The target was a YlxR family protein from Chloroflexota, or possibly one domain of it. Its site comprised two helical stretches and part of the C-terminal tail.

Target sequence: MSGKRRKHVPLRSCIVCQEKQPKRELIRVVCTPEGAIEIDPKGKRPGRGAYVCRDPRCWEAGLEPRKLARALKCPVTPGQVASIQAQIAALLAGDAPAQGSPVVAGATDLGE

Starting minibinder, 93 residues: DNLFNPVVFFSNKKGKRKVFVFVLVEEKNKDKIIKEFLKFAKKKMKKYKKIKYELRPFKSGKTVPILLVFRSNDEKALLKIAEEAEEFLKKLQ

Predicted complex (target, then binder):
Amino acid sequence: MSGKRRKHVPLRSCIVCQEKQPKRELIRVVCTPEGAIEIDPKGKRPGRGAYVCRDPRCWEAGLEPRKLARALKCPVTPGQVASIQAQIAALLAGDAPAQGSPVVAGATDLGE
Amino acid sequence: DNLFNPVVFFSNKKGKRKVFVFVLVEEKNKDKIIKEFLKFAKKKMKKYKKIKYELRPFKSGKTVPILLVFRSNDEKALLKIAEEAEEFLKKLQ
Repeated sequence: MSGKRRKHVPLRSCIVCQEKQPKRELIRVVCTPEGAIEIDPKGKRPGRGAYVCRDPRCWEAGLEPRKLARALKCPVTPGQVASIQAQIAALLAGDAPAQGSPVVAGATDLGE
Repeated sequence: DNLFNPVVFFSNKKGKRKVFVFVLVEEKNKDKIIKEFLKFAKKKMKKYKKIKYELRPFKSGKTVPILLVFRSNDEKALLKIAEEAEEFLKKLQ
């Protein structure tokens, strides 16, 4: 009987809260060979990665330069952490969830 | 007013042009900063035609991430908004 085997879902630990979750539920952060620190939402970029929960308590309050530097084995500045946090916020805003994030109407018609 | 981690960046992916304006603020300052971001956004809608904005505060612990997003097919307007947002964040600090 085919299809009875349970799907394997790769698990990763969040560097902030240490909880294990399916990899796709986490946001991957990478240090490129050039030393840039970037998010990798698709998980396809080469390099050492660290994973952070989509929960703001992890990526905004708990994401510190030293913690990220240790996980990536790469120097990390406070400015790079700020850039990562903004990129995460932008990613999550692009998901346009229907839940309790307030959205303030004020749009002009984009002419579409 | 203490803004933490202020960032402005532009994104142009496959014709979806956006400017992101981001800060972290203490919960006690959230309503004031949201009001200032809304004021800035409304001024840009008056100055530039064919823009749309969205403002999103996130649920959080001790600090609140606030994200303001501008969208438009007019890339030149968005780039000018990005410059003005950088100055706005400097003045707001």

All structures and outcomes here were computed, with no binding measurements behind them. Mutations always refer to the binder.

## Design 1: N5L and E54T

The starting binder had no reliable placement on the target, so the partners of loop residue Asn5 and third-strand Glu54 were unknown. Mutating them to leucine and threonine was predicted to destabilize the complex. The variant was also unplaced, leaving no structural explanation.

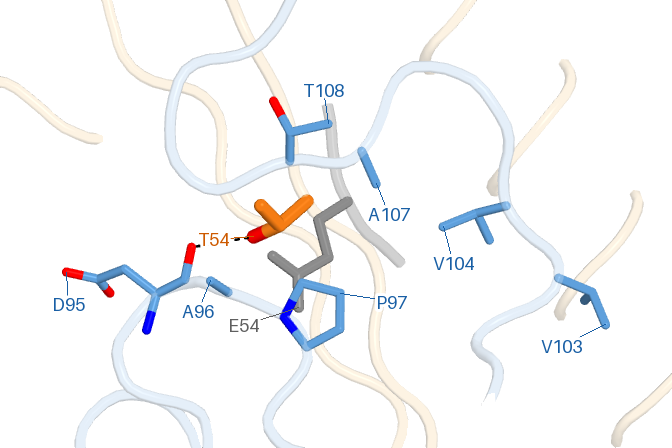
E54T is shown with target Asp95, Val103 and Val104, the old side chain in gray, the new in orange and the target in blue. Only one of the repeated predictions is pictured each time, with dashes for its possible hydrogen bonds; a bond that most other predictions lack is treated as absent in the text.

## Design 2: N5D and E54R

The same positions, still without known partners, took aspartate and arginine. Predicted stability fell and no dependable pose emerged, so the starting sequence remained the running best.

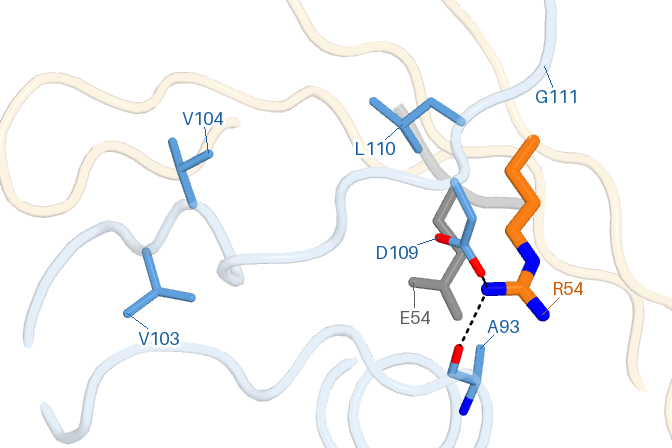
E54R is shown with target Ala93, Val103 and Asp109.

## Design 3: G61K and A82K

Lysines replaced the binder's Gly61, in a loop, and Ala82, in the second helix, neither with assignable contacts. The pair was predicted to stabilize the complex greatly and became the running best. The binder now had a defined pose, yet neither lysine touched the target consistently. Replacing glycine may have stiffened the loop, but the two effects could not be separated.

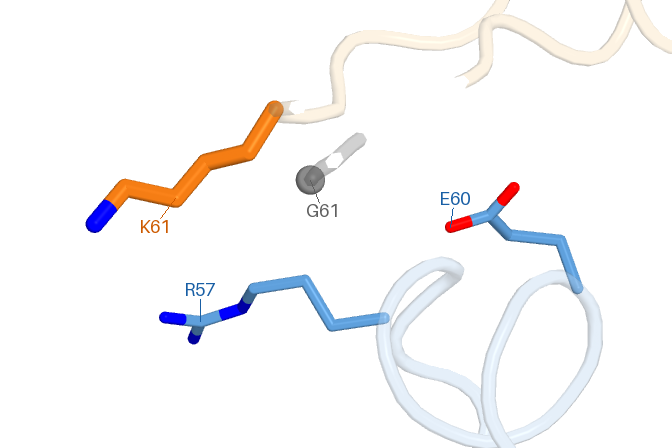
G61K is shown with target Arg57 and Glu60.

## Design 4: F9H and I51S

Binder Phe9, on the first strand, rested against target Ala86, while loop residue Ile51 grazed target Thr108. Histidine and serine here were predicted to destabilize the complex severely. The defined pose disappeared, perhaps because polar side chains covered these surfaces poorly or weakened the binder's fold.

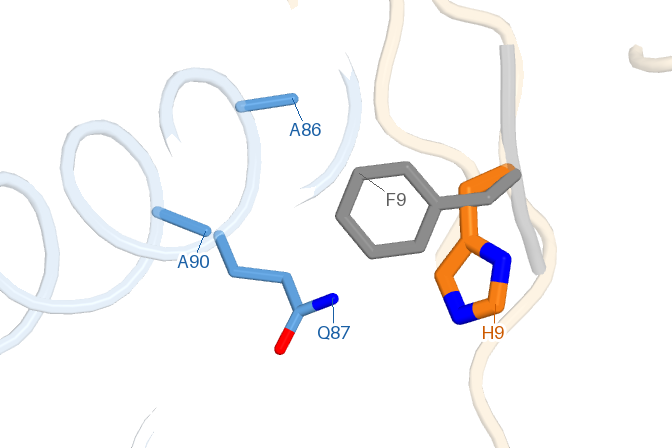
F9H is overlaid with target Ala86, Gln87 and Ala90.

## Design 5: K50D and K52M

The binder's loop residue Lys50 formed a salt bridge with target Glu112, and third-strand Lys52 lay against target Ala107. Replacing both brought a large predicted destabilization, with no trustworthy placement. Aspartate would plausibly repel the glutamate, although the methionine may also have contributed.

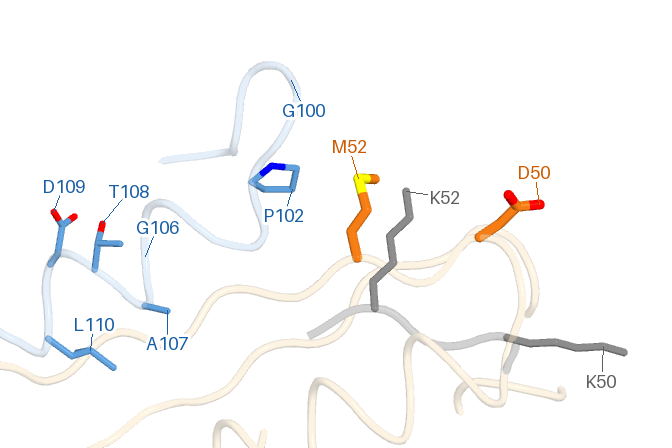
K52M and K50D are shown with target Ala107, Thr108 and Asp109.

## Design 6: E54N and K90L

Binder Glu54 only brushed target Val104 and Ala105, and Lys90, in the binder's second helix, had no regular partner. These mutations were predicted to stabilize the complex and joined the running best. Neither new residue held a contact, but the pose moved and binder Lys62 met target Ala61. The benefit was probably indirect.

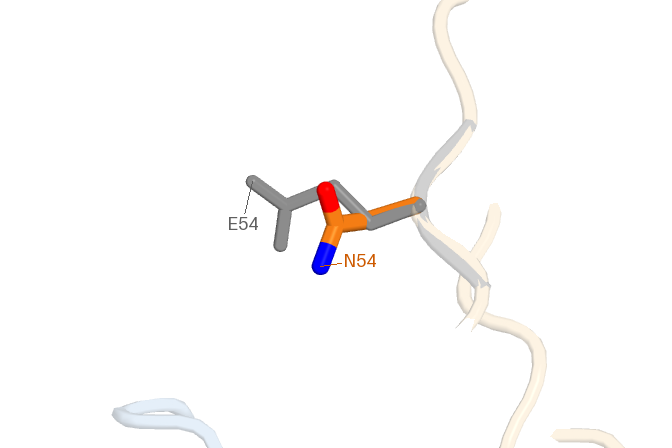
E54N is overlaid, with no target residue close enough to draw.

## Design 7: F10H and F20E

Binder Phe10, on the first strand, had no lasting target contact, whereas second-strand Phe20 leaned on target Ala90 and Asp95. The prediction was a strongly destabilized complex without a settled pose. A glutamate facing a methyl group and another carboxylate was a likely liability, and F10H may have disturbed the fold.

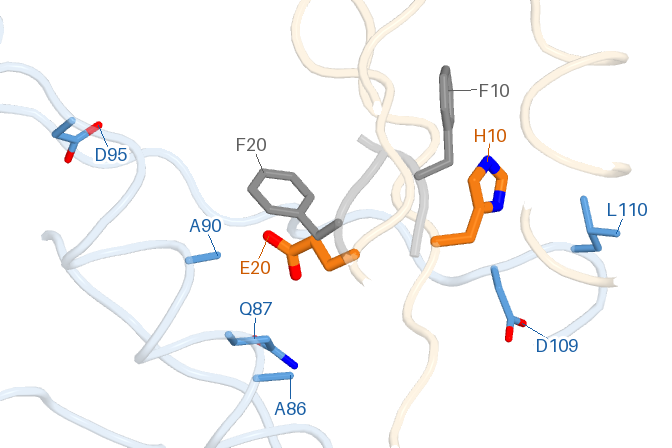
F20E and F10H are shown with target Ala86, Ala90 and Asp95.

## Design 8: V7T and K62E

The binder's first-strand Val7 covered target Ala82 and Ala86. Its loop residue Lys62 touched target Ala61 and hydrogen-bonded through its backbone to target Glu60. Together the mutations were predicted to destabilize the complex markedly.

In the shifted pose, Thr7 kept only Ala86, Glu62 had no steady partner, and binder Thr63 lost its backbone hydrogen bond to Glu60. Repulsion between the glutamates may have displaced the loop.

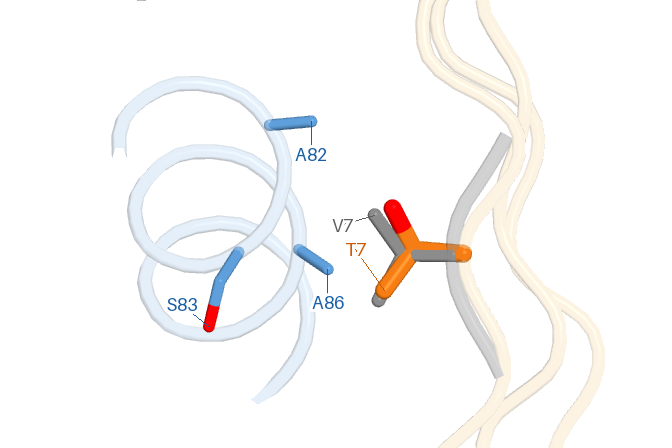
V7T is overlaid with target Ala82, Ser83 and Ala86.

## Design 9: F58Y and V69L

Binder Phe58 reached from a loop to target Pro56, Ala89 and Leu92, while fourth-strand Val69 skimmed target Asp95. Though chemically conservative, the mutations were predicted to destabilize the complex greatly, and the binder could no longer be placed. Tyrosine's hydroxyl may have suited that nonpolar patch poorly.

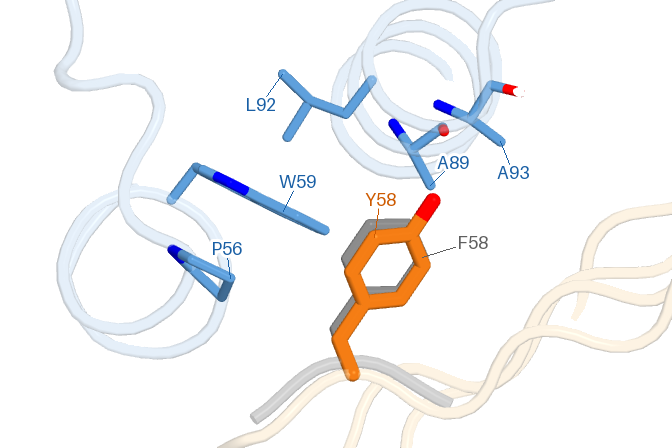
F58Y is overlaid with target Pro56, Trp59, Ala89 and Leu92.

## Design 10: V8E and F20V

On the binder's first strand, Val8 lightly touched target Val103 and Ala107, and on its second, Phe20 met target Ala90 and Asp95. A large predicted destabilization followed, leaving the pose uncertain. Valine may have lacked the ring's reach, or the new glutamate may have been costly in nonpolar surroundings.

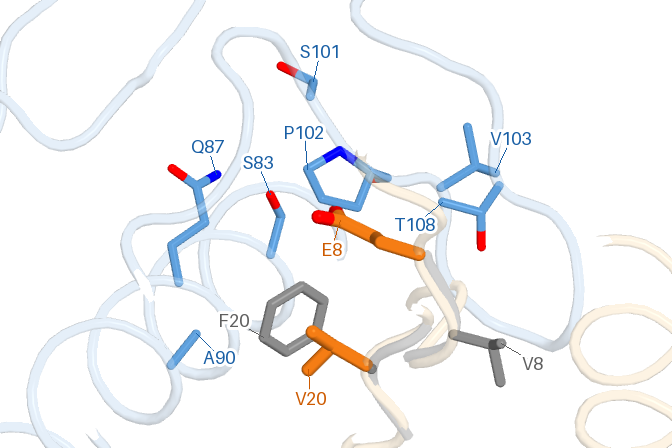
F20V and V8E are overlaid with target Ala90, Val103 and Thr108.

## Design 11: F20I and F58Y

This design changed two binder rings, Phe20 over target Ala90 and Asp95, and Phe58 among target Pro56, Ala89 and Leu92. It was predicted to destabilize the complex sharply and gave no clear pose. Phe20 had now fared poorly as glutamate, valine and isoleucine, suggesting that its shape mattered, though a second mutation was always present.

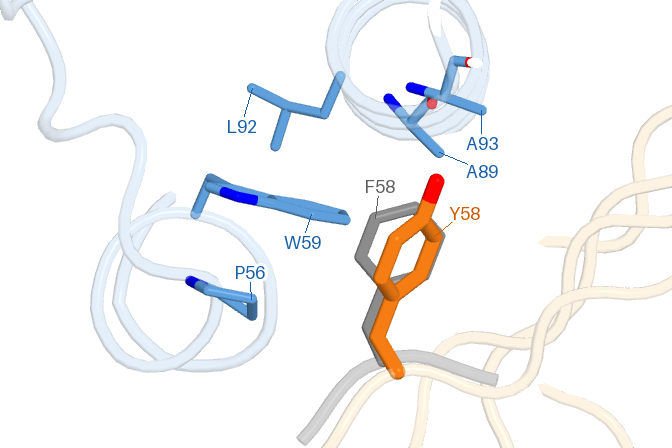
F58Y is overlaid with target Pro56, Trp59, Leu92 and Ala93.

## Design 12: F10M and F58M

Methionines replaced binder Phe10, which had no regular target partner, and Phe58, on its nonpolar patch. The modelled complex was heavily destabilized. Met58 retained only target Ala89, and the binder shifted. Its Phe9 and Val69 gained packing against target Gln87 and Asp95, but its Phe22, Arg56 and Ser60 lost interactions with target Trp59, Leu92 and Glu60, respectively. A flexible chain probably anchored the loop less well than a ring.

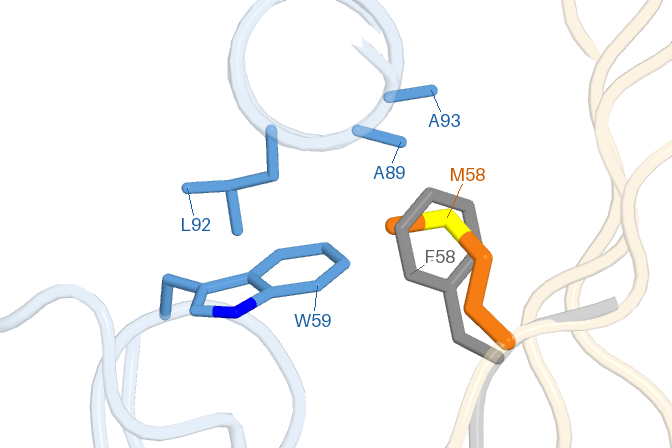
F58M is overlaid with target Trp59, Ala89 and Leu92.

## Design 13: K13I and E86K

Binder Lys13, on the first strand, grazed target Ala96 and Pro97, and second-helix Glu86 sat against target Gly106. The pair was predicted to destabilize the complex substantially. Ile13 settled against target Pro97 and Ala98, while Lys86 scarcely reached Gly106. These modest changes did not explain so large a loss.

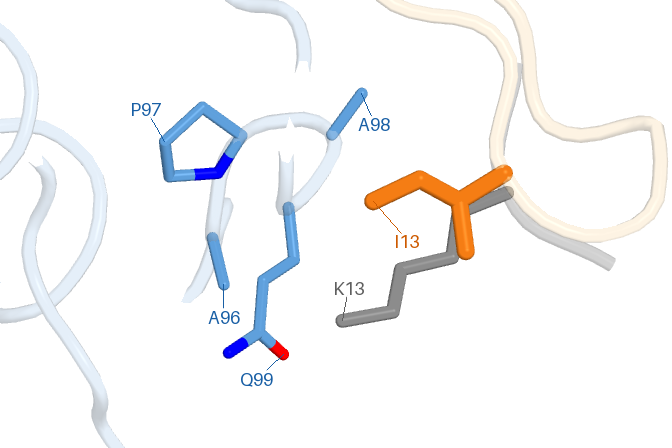
K13I is shown with target Ala96, Pro97 and Ala98.

## Design 14: L24D and E86K

The binder's second-strand Leu24, in slight contact with target Glu60 and Gln85, became aspartate, and its Glu86, beside target Gly106, again became lysine. Severe destabilization was predicted, with no reliable pose. Aspartate near Glu60 was plausibly repulsive, but E86K, shared with the previous design, was also suspect.

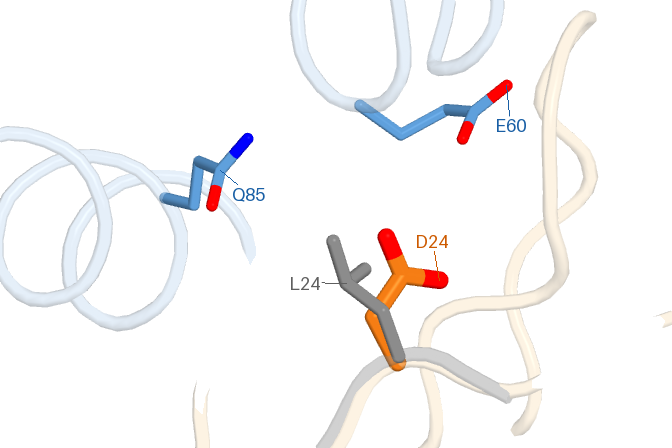
L24D is overlaid with target Glu60 and Gln85.

## Design 15: P6F and F58I

In the binder's loops, Pro6 made no persistent target contact, while Phe58 engaged target Pro56, Ala89 and Leu92. Mutating both was predicted to destabilize the complex greatly, and the placement became uncertain. Like tyrosine and methionine, isoleucine may have fitted the patch poorly, although removing proline could also have loosened the backbone.

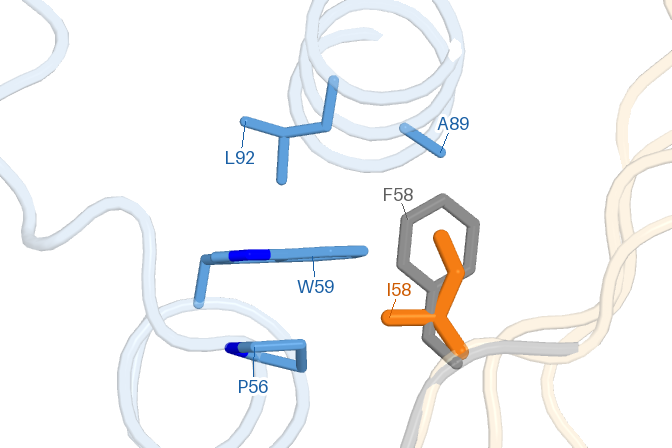
F58I is overlaid with target Pro56, Trp59, Ala89 and Leu92.

## Design 16: K13E and L24I

Binder Lys13 brushed target Ala96 and Pro97, as binder Leu24 did target Glu60 and Gln85. Glutamate and isoleucine were predicted to stabilize the complex, making this the running best.

The pose moved, leaving Glu13 without a steady partner and bringing Ile24 against Glu60 and binder Lys61 against target Ala61. Target Asp95 lost its salt bridge to binder Lys18 and its packing with binder Phe20, and binder Ser60 stopped packing against Glu60. Beta-branched isoleucine suits a strand and, unlike aspartate, could approach Glu60 without repulsion, but K13E may have contributed too.

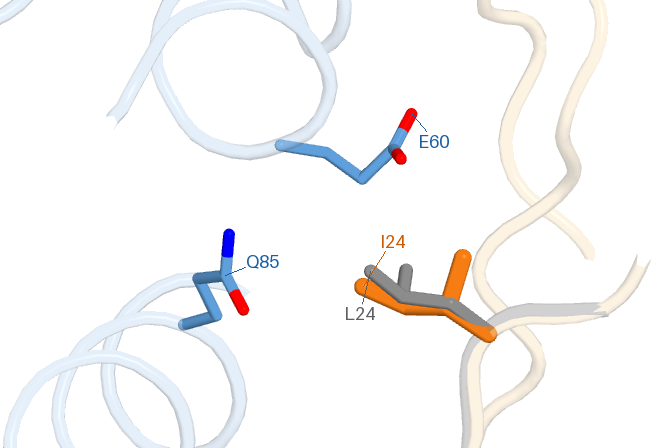
L24I is overlaid with target Glu60 and Gln85.

## The final complex

Design 16 was the best overall, carrying K13E, L24I, E54N, G61K, A82K and K90L. Its complex was predicted to be far more stable than the starting one, with a confidently modelled interface.

Final sequence: DNLFNPVVFFSNEKGKRKVFVFVIVEEKNKDKIIKEFLKFAKKKMKKYKKIKYNLRPFKSKKTVPILLVFRSNDEKALLKIKEEAEEFLLKLQ

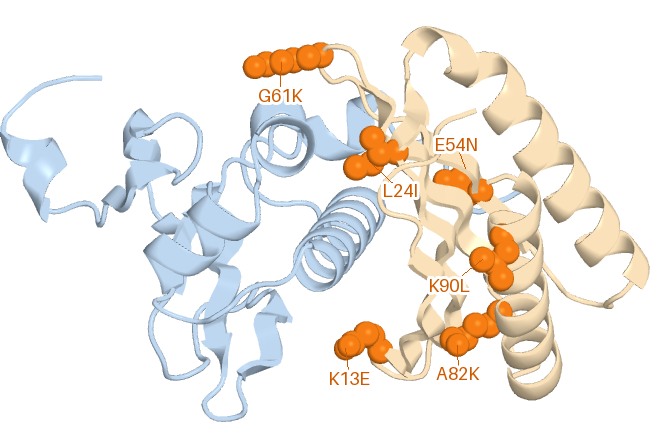
The whole complex is shown with the target pale blue, the binder pale orange and the mutated side chains as orange spheres.

## What the predictions favored

The predictions favored a nonpolar sheet face laid across the target's alanine-rich helix. Binder Val7, Phe9, Phe20 and Leu67 covered target Ala82, Ala86, Ala90 and Ala89, while binder Phe22 and Phe58 bridged that helix and target Trp59. Phenylalanine appeared preferable at positions 9, 20 and 58, probably because broad rings fill the space above small alanines, though every test involved paired mutations.

Polar groups bordered this core. Binder Ser60 and Thr63 hydrogen-bonded to target Glu60, binder Asn5 to target Gln85, and binder Arg56 to the backbone of target Leu92. Binder Ile24 supplied an uncharged neighbor for Glu60, and binder Lys61 lay along target Arg57 and Ala61.

The predictions disfavored designs that replaced the interface rings, carried E86K, or put acids at binder positions 20, 24, 50 or 62, near target carboxylates. The favored designs kept the aromatic core and changed positions at its rim or outside the interface.